Client: What is the target?

Consultant: It is an NlpC/P60 domain-containing protein from Kocuria, possibly just one domain of it. The site is mostly loops, taking in the stretches around its aspartate-cysteine and tryptophan-proline pairs and several glycines.

Client: The target sequence is: MQAAPQPAVKQAPAPKPAVQAAPAAERTVAPQSSASGKGATISSAALGQLGVGQDCTALVTNALRAAGINHHGWPASYLSLGTQVSAGQAKPGDLVYYADGGMGSAHIGVYIGGGKAVHGGWNGGTTVIDSVNVGSGPIYVRVR

The starting minibinder, with two helices, is: SRKEELLRKYDENFSKLFRLRRELFRRRRDLAAAQAAAPGAGGGEEIRQMQEEIQMYEEELKKLQAVLAELERQMAAA

Predicted starting complex, target first:
């Protein structure tokens, strides 16, 4: 899938406190990237479930749990976990809700970028990557 | 609570839907294989029986979808 190469040769944190020389505004404080950090975690956790036999809500619940969010419910209930974003602003880890996933019932999945999502309950009940543009079309939710 | 009870019922019926969709997927795959093994026949007692079973499961699927849609409405109202 998207196995990005890791430039991790330098793993030890530089013991230099950057606050001293550079503009200290670049230093991260508190969980400032919770929204962006959660997206990467959710996306990665969804991709880690490929091939698992499960329904769509189980996929999303498990992906959210990896990001520290404990929620399980019907597909529309996941809309309360964040704010809707446009398709042009969608990013990996956003949830994608469908009033009809293409099989006569509501559906929820995890956007992974490039017009694709991880879908649970697909192709006979498994977890796969397919187009984000299925069924009634996606509503994207940025998880808080 | 009321929402927890409705969610439990939803999970139970959604699990049934999931298993039924898996069964339908398998049966549709088996039907396609049987039809490919007998090109031009289109019908035979075995293929006809497979088609009838699939239709029965499809009707059952529609009933489950209606149950789940009703549970969603109840959970949204609760």
């Amino acid at each position: 899938m998207q196995a990005a190469p890791q430039p991790a040769v330098k793993q030890a944190p530089a013991p230099k406190p950057a606050v001293q020389a550079a503009p200290a505004a670049e230093r991260t404080v508190a969980p400032q990237s919770s929204a962006s950090g959660k997206g990467a975690t959710i996306s990665s956790a969804a991709l880690g479930q490929l091939g698992v036999g499960q329904d769509c809500t189980a996929l999303v619940t498990n992906a959210l749990r990896a990001a520290g969010i404990n929620h399980h419910g019907w597909p529309a209930s996941y809309l309360s976990l964040g704010t809707q974003v446009s398709a042009g602003q969608a990013k990996p880890g956003d949830l994608v809700y469908y009033a009809d996933g293409g099989m006569g019932s509501a559906h929820i999945g995890v956007y992974i970028g490039g017009g694709k999502a991880v879908h649970g309950g697909w192709n006979g009940g498994t977890t796969v990557i397919d187009s984000v543009n299925v069924g009634s079309g996606p509503i994207y939710v940025r998880v808080r | 609570s009321r929402k927890e009870e409705l969610l439990r019922k939803y999970d139970e019926n959604f699990s049934k839907l999931f298993r039924l969709r898996r069964e339908l997927f398998r049966r549709r795959r088996d039907l396609a294989a049987a039809q490919a093994a007998a090109p031009g026949a289109g019908g035979g007692e075995e293929i006809r029986q497979m088609q009838e079973e699939i239709q029965m499961y499809e009707e059952e699927l529609k009933k489950l979808q209606a149950v789940l849609a009703e549970l969603e409405r109840q959970m949204a109202a609760a």

How are variants judged?

Consultant: Each is compared with the template, the best design so far. Structures and outcomes alike come from computer prediction, not from measurement.

Client: Take Y10R/R22L. In the binder's first helix, Tyr10 lies against target Trp74 and Arg22 against target Gly124.

Consultant: The pair is predicted to be harmful, and the variant has no reliable placement on the target. Losing an aromatic partner for the tryptophan may matter, but either swap could be responsible.

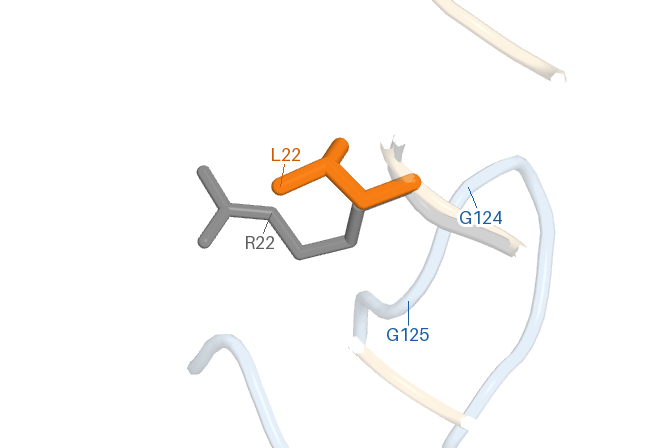
R22L near target Gly124 and Gly125, overlaid on the template's pose, with the old side chain gray, the new one orange and target residues blue. Throughout, dashed lines are the polar contacts of just the one model drawn; some don't hold up in repeat predictions, and the text doesn't count them.

Client: What about Q65V, in the second helix? Gln65 hydrogen-bonds to the backbone of target Met103 and touches target Gly104.

Consultant: It is predicted to be neutral, so the template stays. Valine keeps the Gly104 contact but cannot make the hydrogen bond, which therefore seems dispensable.

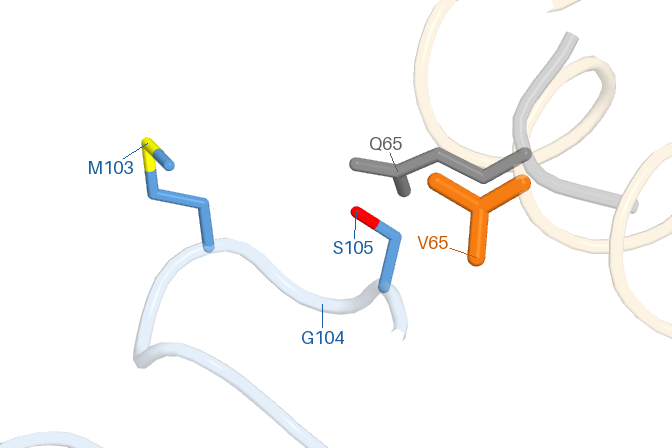
Q65V beside target Met103, Gly104 and Ser105.

Client: And F18Q/M75I? Binder Phe18 rests on target Gln54, Asp55 and Gly125, and binder Met75 on target Trp74.

Consultant: That is a predicted loss, with an uncertain binding position. Glutamine puts a flexible polar group where a flat ring sat, which may fit poorly, though the isoleucine could contribute.

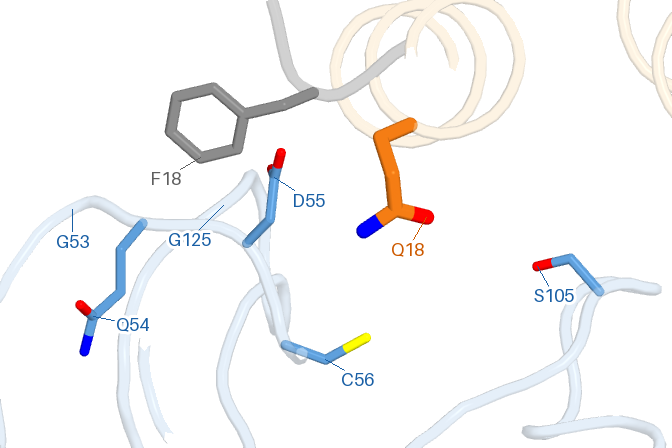
F18Q with target Gln54, Asp55 and Gly125.

Client: F18M/A76I changes the same phenylalanine, plus binder Ala76, which only grazes target Trp74.

Consultant: This variant is predicted to bind more weakly, and its position is again unresolved. Methionine is nonpolar, so perhaps the ring's shape matters as well as its greasiness. The second swap leaves that unproven.

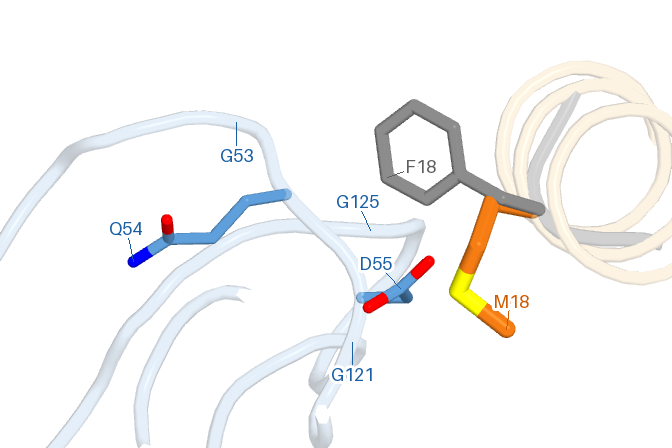
F18M overlaid on the template's pose, near target Gln54, Asp55 and Gly125.

Client: How does Y10T/F14D/E72Q fare? Binder Tyr10 and Glu72 both contact target Trp74, while binder Phe14 covers target Asp55 and Cys56.

Consultant: It is predicted to be deleterious, with no dependable model of the complex. Two rings disappear, and the new aspartate could be repelled by target Asp55. The effects cannot be separated.

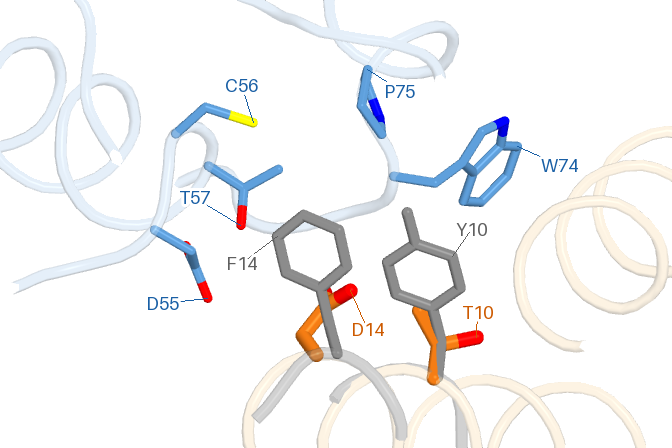
F14D and Y10T overlaid on the template's pose, near target Asp55, Cys56 and Trp74.

Client: Consider F25Y/Q65V/M75L. Binder Phe25 sits on target Asn123 and Gly124, Gln65 meets target Met103 and Gly104, and Met75 meets target Trp74.

Consultant: This is a predicted gain, and all three swaps enter the template. Tyr25 and Leu75 keep their predecessors' partners, and Val65 keeps Gly104. Binder Leu7 picks up target Trp74, while binder Asp11 loses its hydrogen bond to target His72. Since Q65V alone is neutral, the benefit may come from tyrosine's hydroxyl suiting a polar loop, leucine fitting the tryptophan, or the combination.

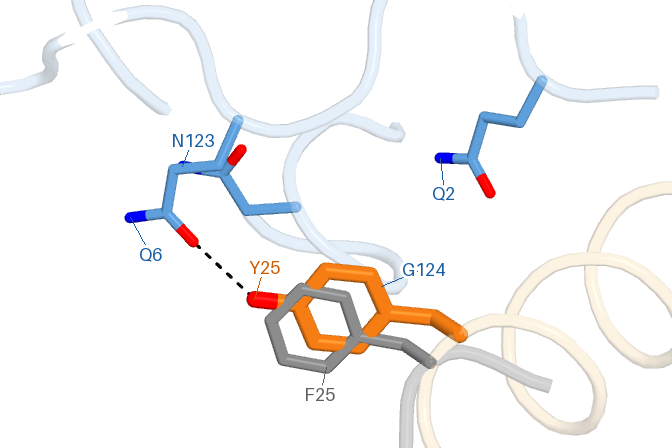
F25Y with target Asn123 and Gly124.

Client: What happens with F14Y/Y25L/E72W? Binder Phe14 touches target Asp55 and Cys56, Tyr25 target Asn123 and Gly124, and Glu72 target Trp74.

Consultant: A large predicted loss follows, and no trustworthy pose emerges. The added hydroxyl or the bulky tryptophan might crowd the interface, or leucine might cover the loop less well than a ring.

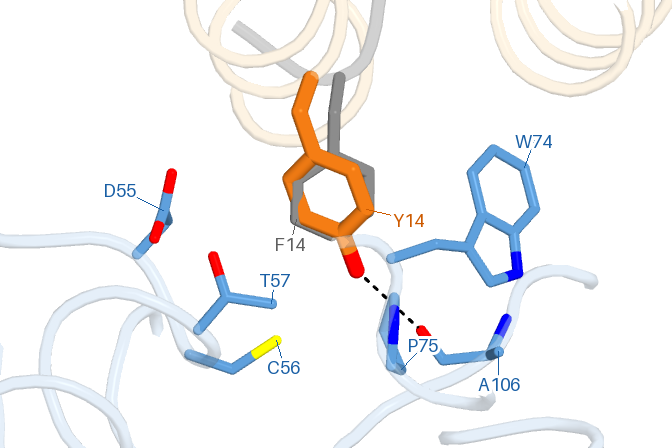
F14Y near target Asp55, Cys56 and Thr57.

Client: And F18L/Y25F/R28K? Binder Phe18 contacts target Gln54, Asp55 and Gly125, Tyr25 contacts target Asn123 and Gly124, and Arg28 has no stable partner.

Consultant: It is predicted to be very harmful, leaving the binder without a clear position. Phe25 restores the starting residue, which permits a pose there, so suspicion falls mainly on Leu18, whose branched shape may not substitute for a flat ring.

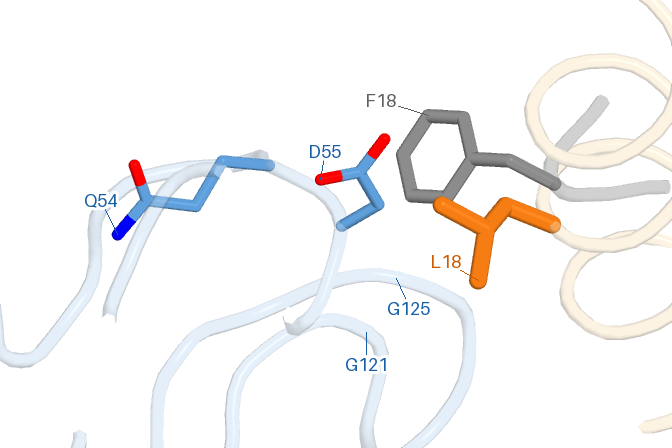
F18L with target Gln54, Asp55, Gly121 and Gly125.

Client: What of G44A? Gly44, in the binder's second helix, makes no lasting target contact.

Consultant: The swap is predicted to be harmless, and the template is unchanged. Alanine also stays off the target. The hydrogen bond from binder Asp11 to target His72 returns without evident benefit.

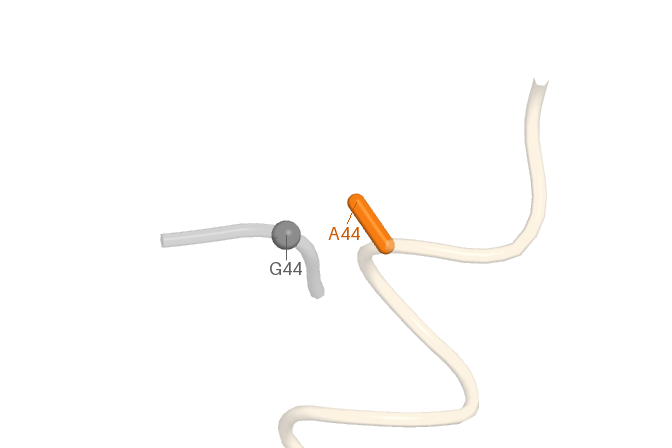
G44A, with no target residue close enough to draw.

Client: Take D11S/R21W/L61I. Binder Asp11 just brushes target His72, and Leu61 has no steady partner. Binder Arg21 lies along target Met103, hydrogen-bonding to its backbone and to target Ser105.

Consultant: The variant is predicted to bind much more weakly, and its placement is unreliable. Tryptophan lacks arginine's reach and array of hydrogen-bond donors, making that swap the likeliest cause, though it is not isolated.

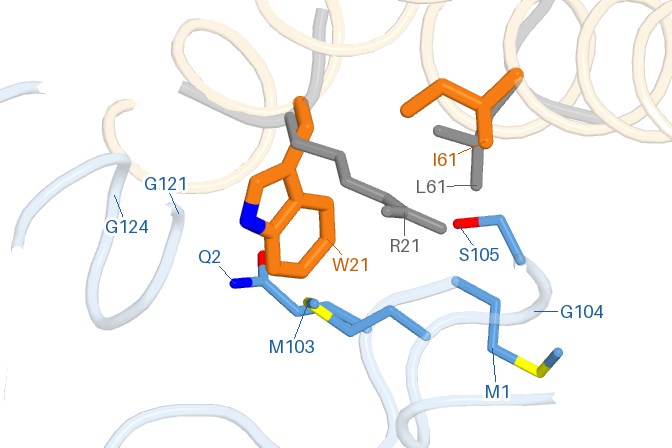
R21W and L61I overlaid on the template's pose, with target Met103, Gly104 and Ser105.

Client: What about L61G alone, replacing that same noncontacting leucine in the second helix?

Consultant: It is predicted to be beneficial and joins the template. Glycine makes no steady target contact either, so the contacts do not explain the result.

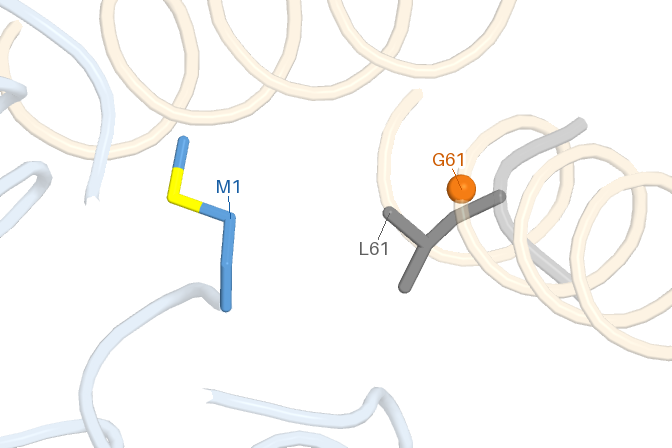
L61G with target Met1.

Client: And Y10S? Binder Tyr10 now leans on target Trp74 and Pro75.

Consultant: That single swap gives a large predicted loss, and the complex no longer has a convincing pose. Serine is probably too small to cover those two rings. This fits the losses in the variants carrying arginine or threonine there.

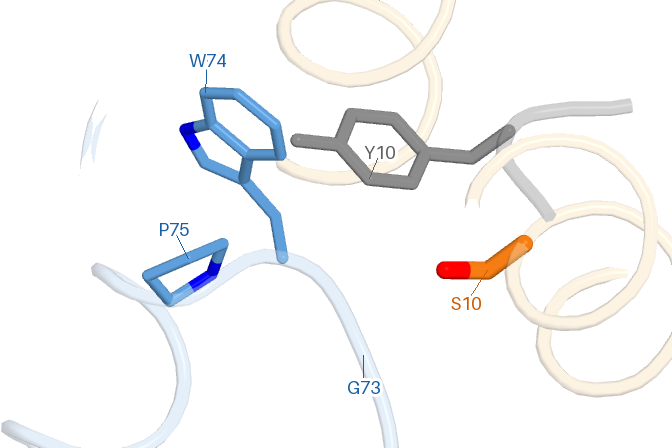
Y10S beside target Gly73, Trp74 and Pro75.

Client: How about L7D/G44A? Binder Leu7 rests against target Gly73 and Trp74, while Gly44 is off the interface.

Consultant: The pair is predicted to be helpful, and both swaps are kept. Asp7 only skims target Trp74, the binder shifts, and its Phe18 also reaches target Gly121. G44A alone is neutral on an earlier template, which points toward L7D. A shorter side chain may let the helix settle differently.

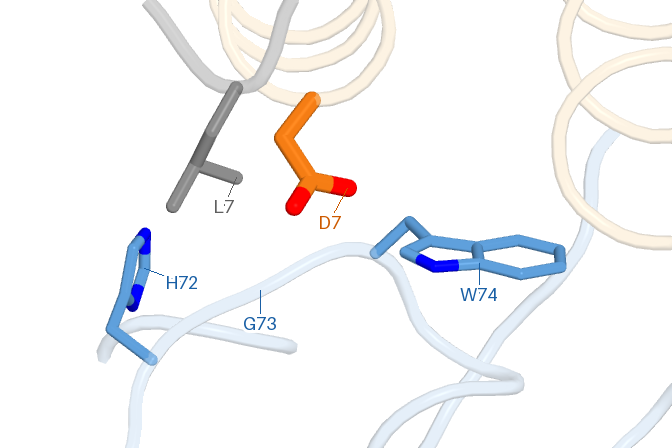
L7D near target His72, Gly73 and Trp74.

Client: What does G61I do? Binder Gly61 has no regular contact with the target.

Consultant: It brings a predicted gain and becomes the template. The pose moves, yet isoleucine has no steady target contact. Glycine improves on leucine here and isoleucine on glycine, so neither contacts nor size offers an explanation.

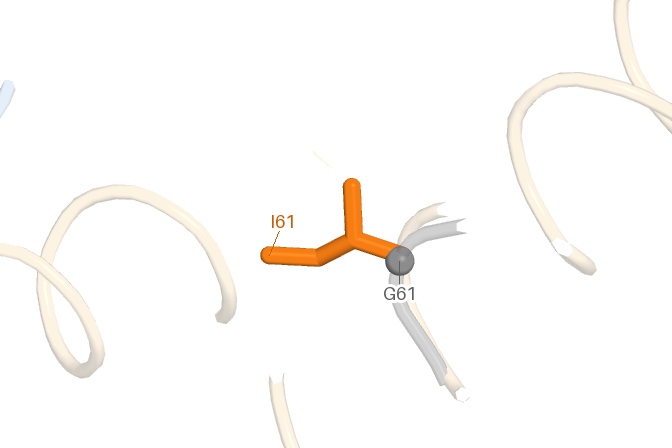
G61I, with no target residue near enough to show.

Client: Consider F18N/R21G. Binder Phe18 spans target Gln54, Asp55, Gly121 and Gly125, and binder Arg21 hydrogen-bonds to target Met103 and Ser105.

Consultant: This is predicted to be strongly deleterious, with no well-defined pose. It removes both a broad packing surface and a hydrogen-bonding side chain, and either could account for the loss.

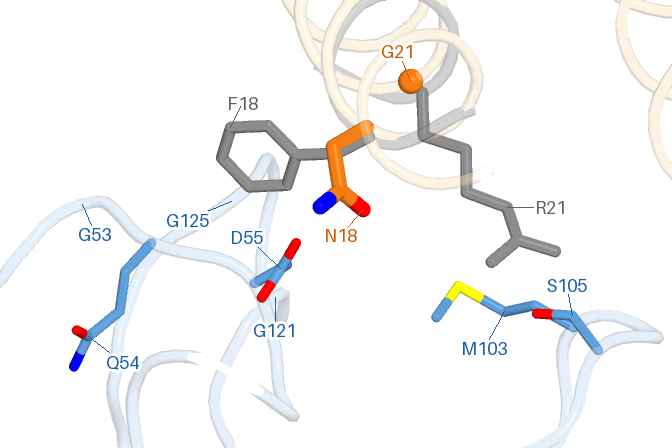
F18N and R21G overlaid on the template's pose, near target Gln54, Asp55, Met103 and Ser105.

Client: And E12Y/P39G? Neither Glu12, in the binder's first helix, nor Pro39, in its loop, consistently touches the target.

Consultant: The pair is predicted to be neutral and is not kept. Both new residues remain off the interface, which probably explains the tolerance.

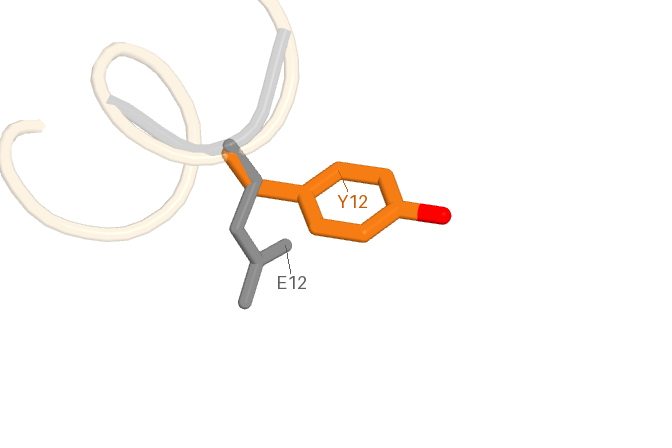
E12Y with the old binder overlaid on the new pose and no target residue close enough to draw.

Client: Which design comes out best overall?

Consultant: The one carrying L7D/F25Y/G44A/L61I/Q65V/M75L relative to the start. It is predicted to bind far more tightly, and its interface is modelled with confidence.

Its sequence is: SRKEELDRKYDENFSKLFRLRRELYRRRRDLAAAQAAAPGAGGAEEIRQMQEEIQMYEEEIKKLVAVLAELERQLAAA

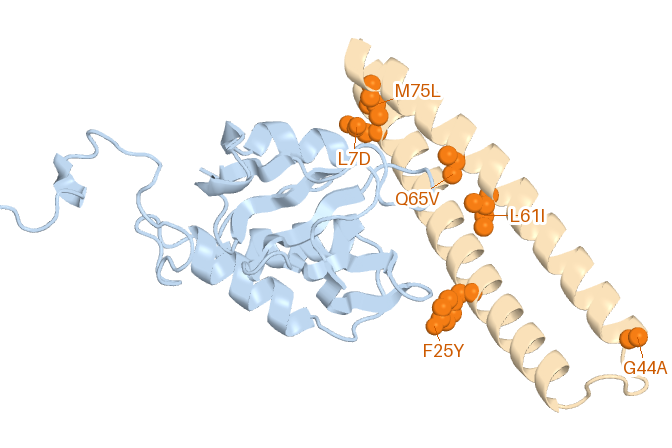
The final complex, with the target pale blue, the binder pale orange and side chains that differ from the start as orange spheres.

Client: So what does this target want from a binder?

Consultant: The predictions favor a row of aromatic rings along the first helix: Tyr10 on target Trp74 and Pro75, Phe14 on target Asp55 and Cys56, Phe18 across target Gln54, Asp55, Gly121 and Gly125, and Tyr25 on target Asn123 and Gly124. Binder Arg21 supplies hydrogen bonds to the target's Met103 backbone and Ser105, and binder Arg22 rests on target Gly124. From the second helix, Glu72 and Leu75 meet target Trp74, and the small, nonpolar Val65 suffices against target Gly104.

Binder Asp11 hydrogen-bonds to target His72 in the final model, but that bond appears optional, as does a large hydrophobic residue at binder position 7. Binder position 61 matters for unexplained reasons, with isoleucine preferred.

The predictions argue against trading the rings for small, polar or aliphatic side chains, and against replacing Arg21. Only Tyr10 has a single swap to prove the point within the models; the case for the others rests on combined swaps, although every variant lacking Phe18 is a predicted loss.